Scientist: The target is a DNA-binding response regulator from Betaproteobacteria: MKHVYVIDDNEVVASALGDTLKRLGFSTEVYNDPLVFLQESMPVSPAVILMDMRMPSMSGVELQKRLQDIGRKTPIVFISGEWESSEIVLSMKQGAVDFLFKPFNLEDLLTAIAHALEKDQQNSQALSLQLTLRERYNSLTPREKEVCALLVEGLLSKQIAVNLGISNATIKVHKSRILEKMQASSLQQLALGIQQLGLN

The starting nanobody, numbered sequentially, is: EVQLLESGGGEVQPGGSLRLSCAASGFTFSDYVMSWYRQAPGKQREWVSHILSDGITLYAESVKGRFTISRDNAKNTLYLQMSSLRAEDTAVYYCARVEGESFFEEFVWGQGTLVTVKP

Colleague: All structures and binding effects here are predictions from modelled interfaces, not measurements.

Scientist: The first step is E105→A, at a CDR3 glutamate with no stable target contact. Does the variant bind less or more avidly than the starting template?

Colleague: More avidly, by prediction, so it becomes the template. The alanine's backbone hydrogen-bonds to target R23. Binder S102 gains a backbone bond with target F104, and binder F103 contacts target V13 and bonds to T20. Removing the glutamate may help the loop settle.

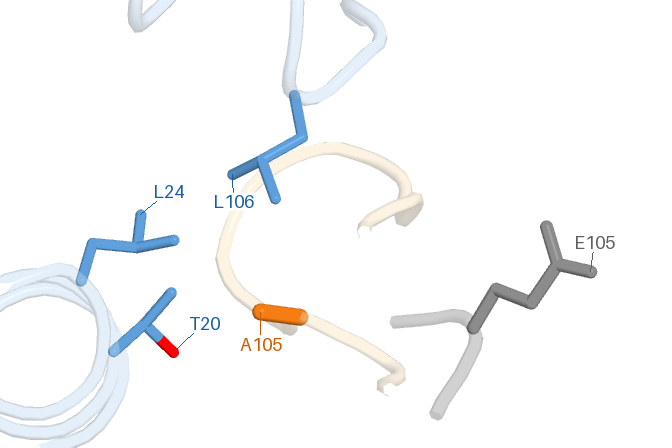
E105→A near target T20, L24 and L106 (blue), with the old side chain (gray) overlaid on the pose of the new (orange). The close-ups each come from a single predicted structure, whose polar contacts are dashed; the text follows the consensus of the predictions, so the two can differ.

Scientist: Binder V33, in CDR1, rests against target E107 and L110. Does V33→W improve or worsen binding?

Colleague: It greatly worsens predicted binding. No reliable bound arrangement emerges, probably because tryptophan is too bulky beside this helix.

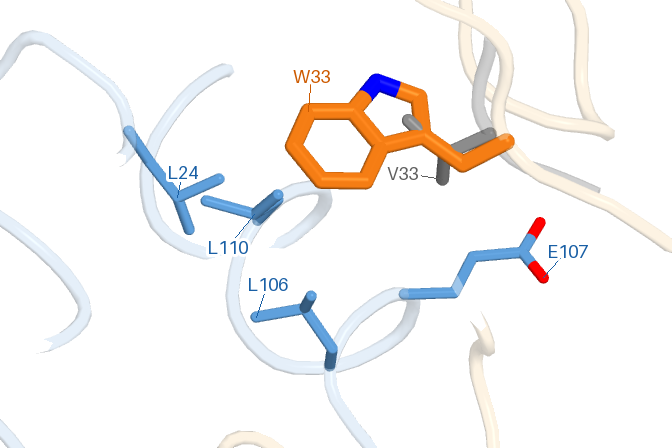
V33→W beside target L24, L106, E107 and L110.

Scientist: Binder E101 only grazes target F104, N105 and L106. True or false: E101→K changes binding very little.

Colleague: True, as modelled, and the template stays. Lysine finds no lasting partner, which may be why reversing the charge hardly matters.

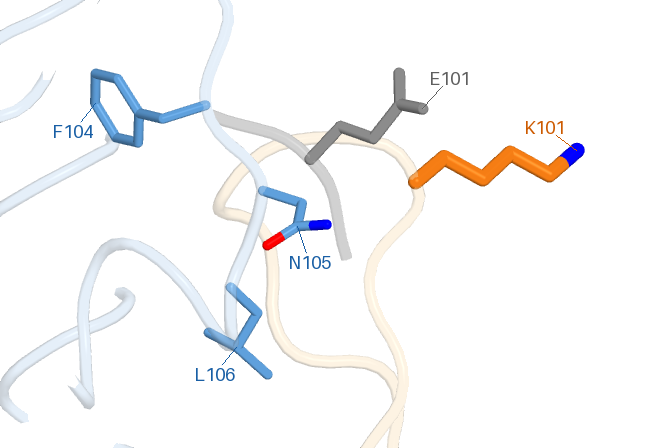
E101→K near target F104, N105 and L106.

Scientist: Binder H50, in CDR2, lies against target L24 and hydrogen-bonds to its backbone. Rank H50→V against the template.

Colleague: The template is predicted to bind far more strongly. Valine loses both interactions, and binder V33 slips off target L110. Valine's side chain cannot hydrogen-bond and is probably too short to reach.

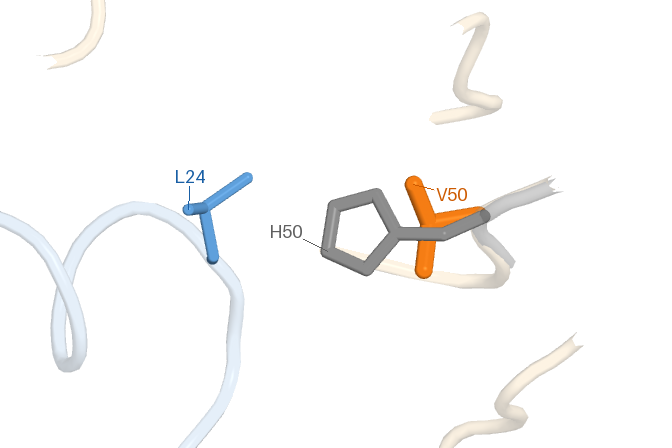
H50→V beside target L24.

Scientist: Binder F107, in CDR3, leans on target R23. Does F107→W reduce the binder's hold?

Colleague: Yes, the predicted hold is reduced. Tryptophan touches both R23 and L24 on the target, but binder S102 and F103 lose contacts. The larger ring may displace the rest of the loop.

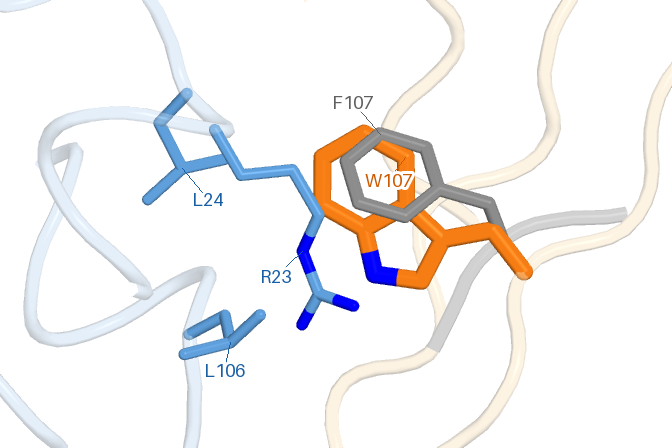
F107→W near target R23, L24 and L106.

Scientist: Binder D54, in CDR2, sits near target E107, also negatively charged. Does D54→S bind less or more avidly?

Colleague: More avidly in the prediction, and the edit joins the template. Serine makes a backbone hydrogen bond to E107, and binder V98 meets target L106. Relief of charge repulsion is the likely reason.

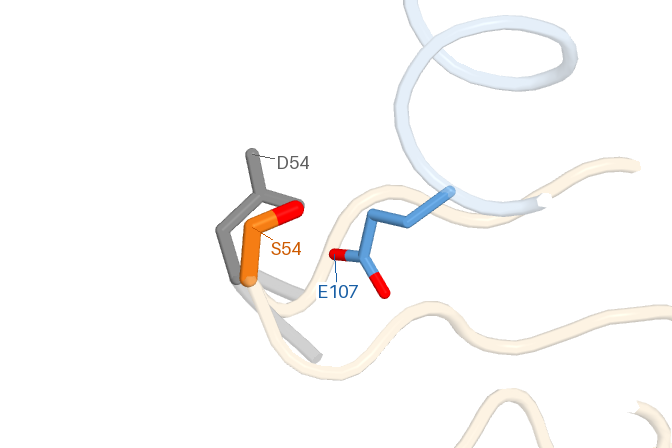
D54→S beside target E107.

Scientist: Binder L52 nestles against target E107, L110 and T111. Does L52→K improve or worsen binding?

Colleague: It sharply worsens computed binding, leaving the binder's placement uncertain. Burying a charge against L110 probably costs more than any attraction to E107 repays.

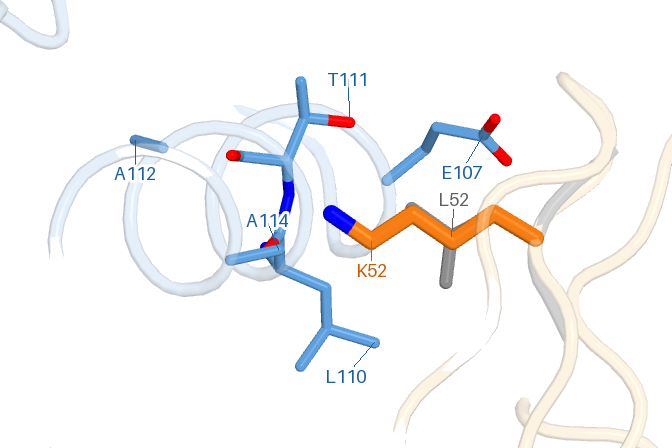
L52→K overlaid on the earlier pose, near target E107, L110 and T111.

Scientist: Binder S102 touches target F104 and bonds to its backbone through both backbone and side chain. True or false: S102→N makes little difference.

Colleague: True, by prediction, so serine stays. Asparagine leans on target P103 instead but preserves the hydrogen bonds, suggesting that either small polar residue suits this loop.

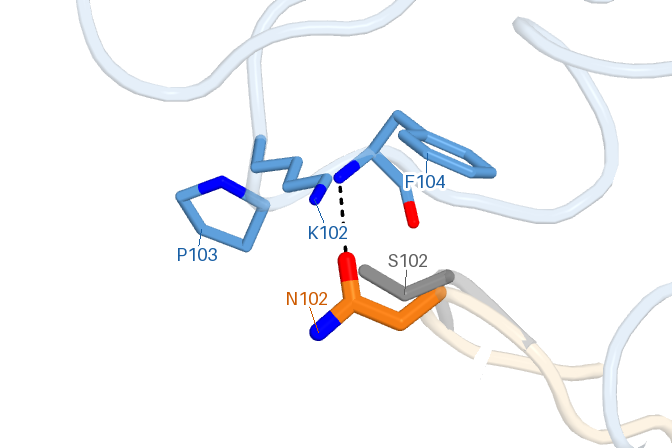
S102→N beside target K102, P103 and F104.

Scientist: Back to binder L52, on target E107, L110 and T111. Which binds more strongly, L52→N or the template?

Colleague: The template, by a wide predicted margin. The variant has no dependable docked position. Since neutral asparagine fails as lysine does, this patch seems to need leucine's hydrophobic surface.

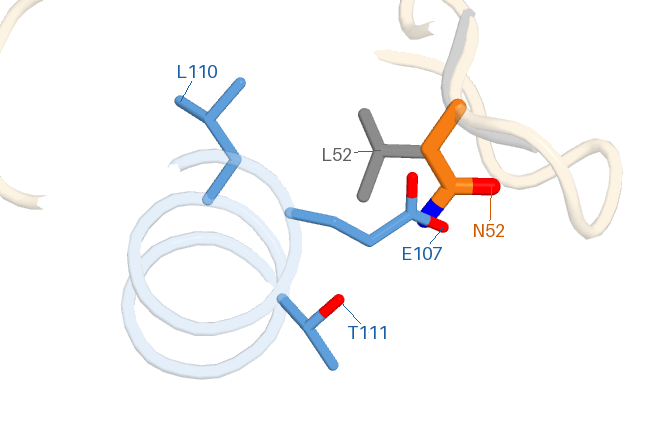
L52→N overlaid on the earlier pose, near target E107, L110 and T111.

Scientist: In the current template, binder E101 contacts target P103. Does E101→S loosen the hold?

Colleague: No, the modelled hold is about the same, and glutamate stays. Serine only skims the target, and binder S102 loses its bonds to target F104. Added contacts from binder L58 and E61 may compensate.

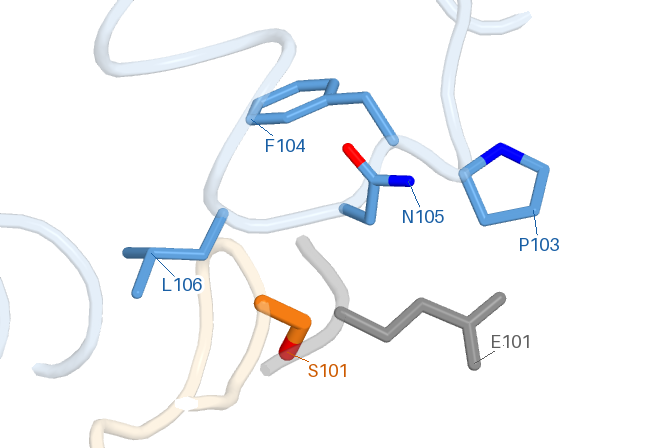
E101→S near target P103, F104, N105 and L106.

Scientist: Binder I56, in CDR2, brushes target T111, A114 and H115. Is I56→W less or more avid?

Colleague: Less avid, as computed. Tryptophan settles against A114 and H115, while binder E61 leaves target M1. The contacts don't clearly explain the decline.

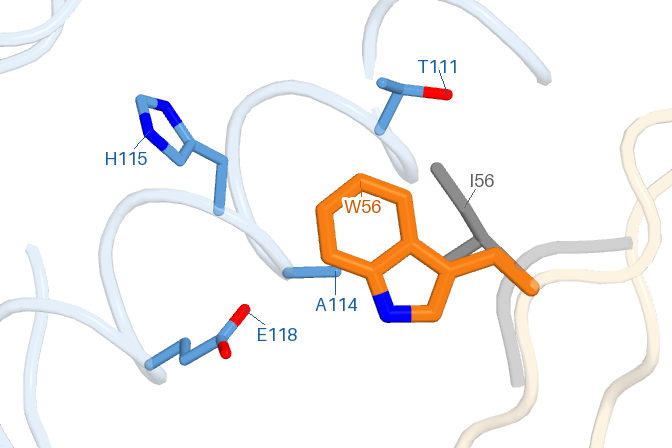
I56→W near target T111, A114, H115 and E118.

Scientist: Binder L58 sits against target K2 and A114. Does L58→W improve or worsen binding?

Colleague: It worsens predicted binding. Tryptophan additionally reaches target F26, L110 and I113, but binder E61 loses its salt bridge to K2 and its contact with M1. Making room for the ring may disturb its neighbours.

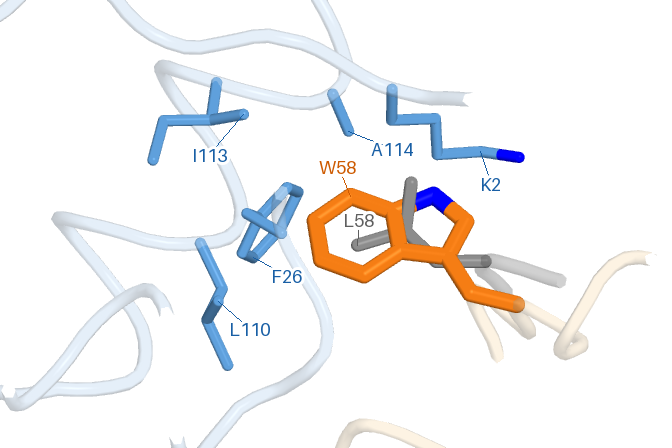
L58→W among target K2, F26, L110, I113 and A114.

Scientist: H50→W replaces the binder histidine that touches target L24 and bonds to its backbone. True or false: binding changes very little.

Colleague: True in the prediction, so histidine stays. Unlike valine, tryptophan has a ring NH, and it keeps both interactions. It also reaches target F26 and L110, perhaps offset by losses such as binder A105's bond to target R23.

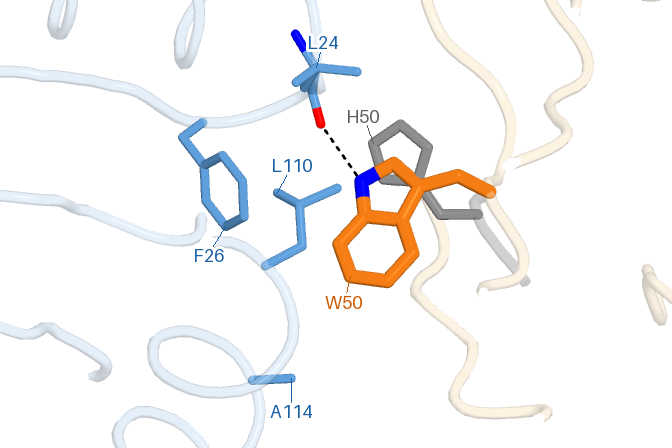
H50→W among target L24, F26, L110 and A114.

Scientist: Binder S54 bonds through its backbone to target E107. How does S54→W rank against the template?

Colleague: The template is expected to bind far more strongly. No convincing complex emerges, suggesting that this position has too little room for a large ring.

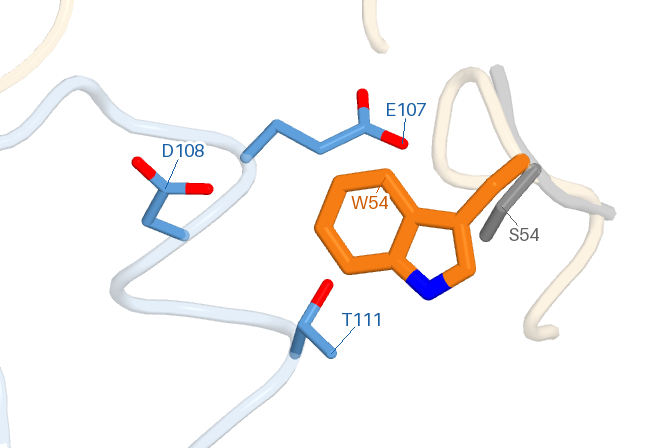
S54→W overlaid on the earlier pose, near target E107, D108 and T111.

Scientist: L58→H replaces the binder leucine lying on target K2 and A114. Does it reduce the hold?

Colleague: Yes, the predicted hold falls steeply. Histidine retains only A114, and binder H50 loses its grip on target L24, touching L110 instead. A polar ring here may pull that anchor out of place.

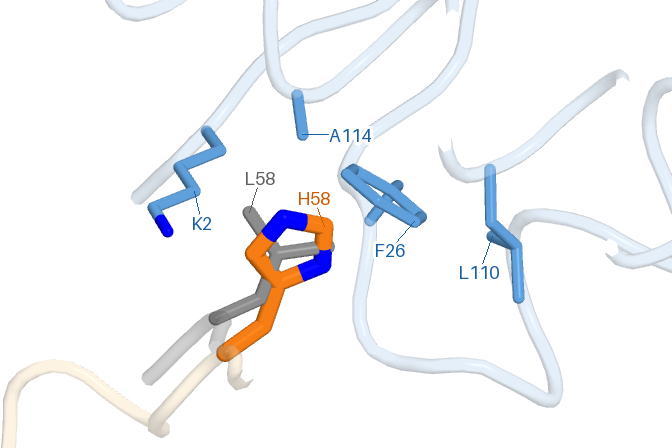
L58→H near target K2, F26, L110 and A114.

Scientist: Binder V33 now contacts target L106 and L110. Does V33→L bind less or more avidly?

Colleague: About equally, as modelled, and valine stays. Leucine keeps L110 and adds packing and a backbone bond to target E107, while binder S54, Y59 and V98 lose contacts. The changes seem to cancel.

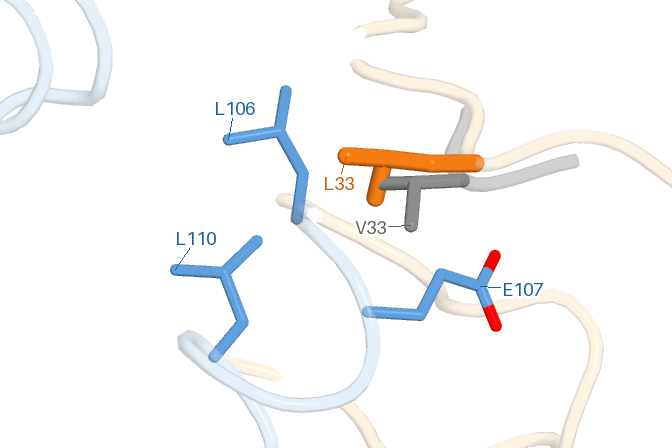
V33→L beside target L106, E107 and L110.

Scientist: L58→G removes the binder side chain that meets target K2 and A114. Does that improve or worsen binding?

Colleague: It worsens computed binding. Glycine scarcely reaches K2, binder Y59 loses its bond there, and binder H50 leaves target L24. Leucine probably braces these neighbours, though the contacts don't explain why histidine costs more than glycine.

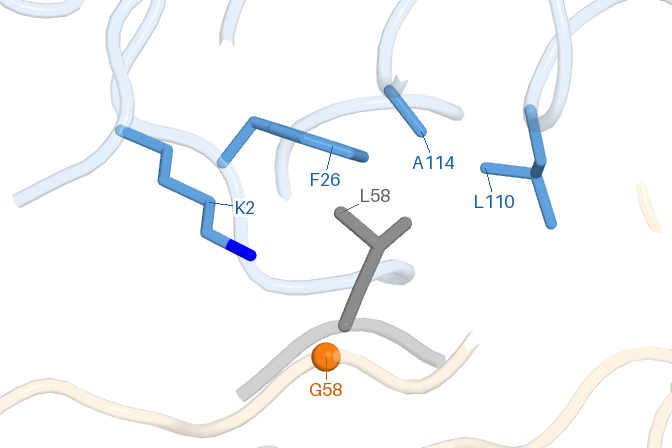
L58→G near target K2, F26, L110 and A114.

Scientist: The binder's own F104 makes only glancing contact with target T20. True or false: F104→Q changes binding very little.

Colleague: True, by prediction, and the template stands. Glutamine also just brushes T20, so the aromatic ring apparently contributes little.

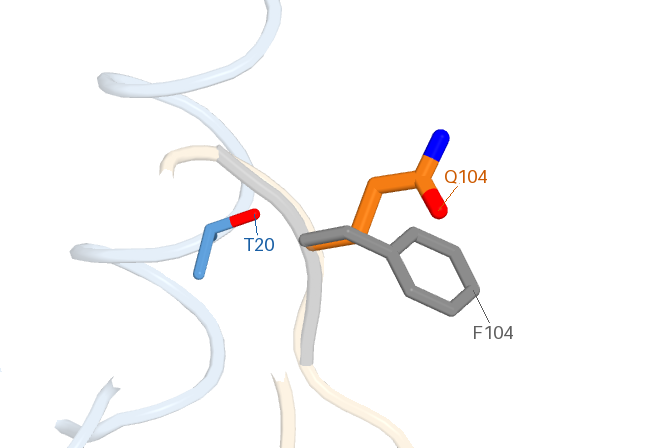
F104→Q near target T20.

Scientist: Which design comes out best overall?

Colleague: The one carrying D54→S/E105→A, predicted to bind far better than the start, with a confidently modelled interface: EVQLLESGGGEVQPGGSLRLSCAASGFTFSDYVMSWYRQAPGKQREWVSHILSSGITLYAESVKGRFTISRDNAKNTLYLQMSSLRAEDTAVYYCARVEGESFFAEFVWGQGTLVTVKP

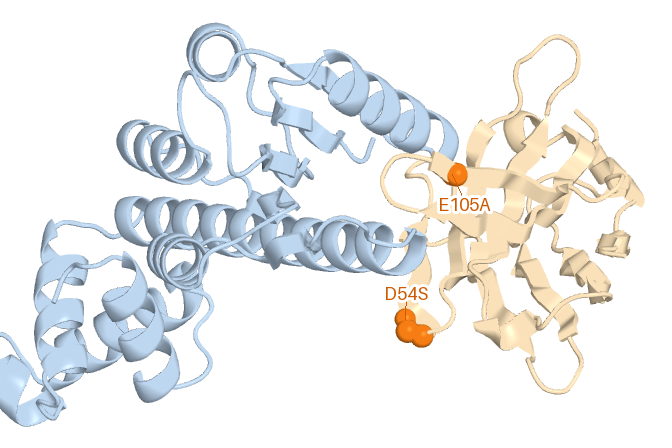
The final complex, with the target pale blue, the binder pale orange and the D54→S/E105→A side chains as orange spheres.

Scientist: What does this target want from a binder?

Colleague: The predictions favor moderately sized aliphatic side chains along the target helix running through L106, L110 and A114: valine or leucine at binder position 33, and leucine at 52 and 58. At 50 they favor a ring that can hydrogen-bond to target L24's backbone, either histidine or tryptophan. Small, uncharged residues suit binder position 54, beside target E107, and 105, near target R23. In CDR3, binder F103 lies against target V13, A16 and L17, though no edit tests it, while binder positions 101, 102 and 104 tolerate the replacements tried.

They disfavor acidic residues at binder positions 54 and 105, polar replacements at 52 and 58, and cutting back the side chain at 50 or 58. Tryptophan at 33, 54, 56, 58 or 107 lowers predicted binding, even where it touches more of the target, so a new contact has to be weighed against those it displaces.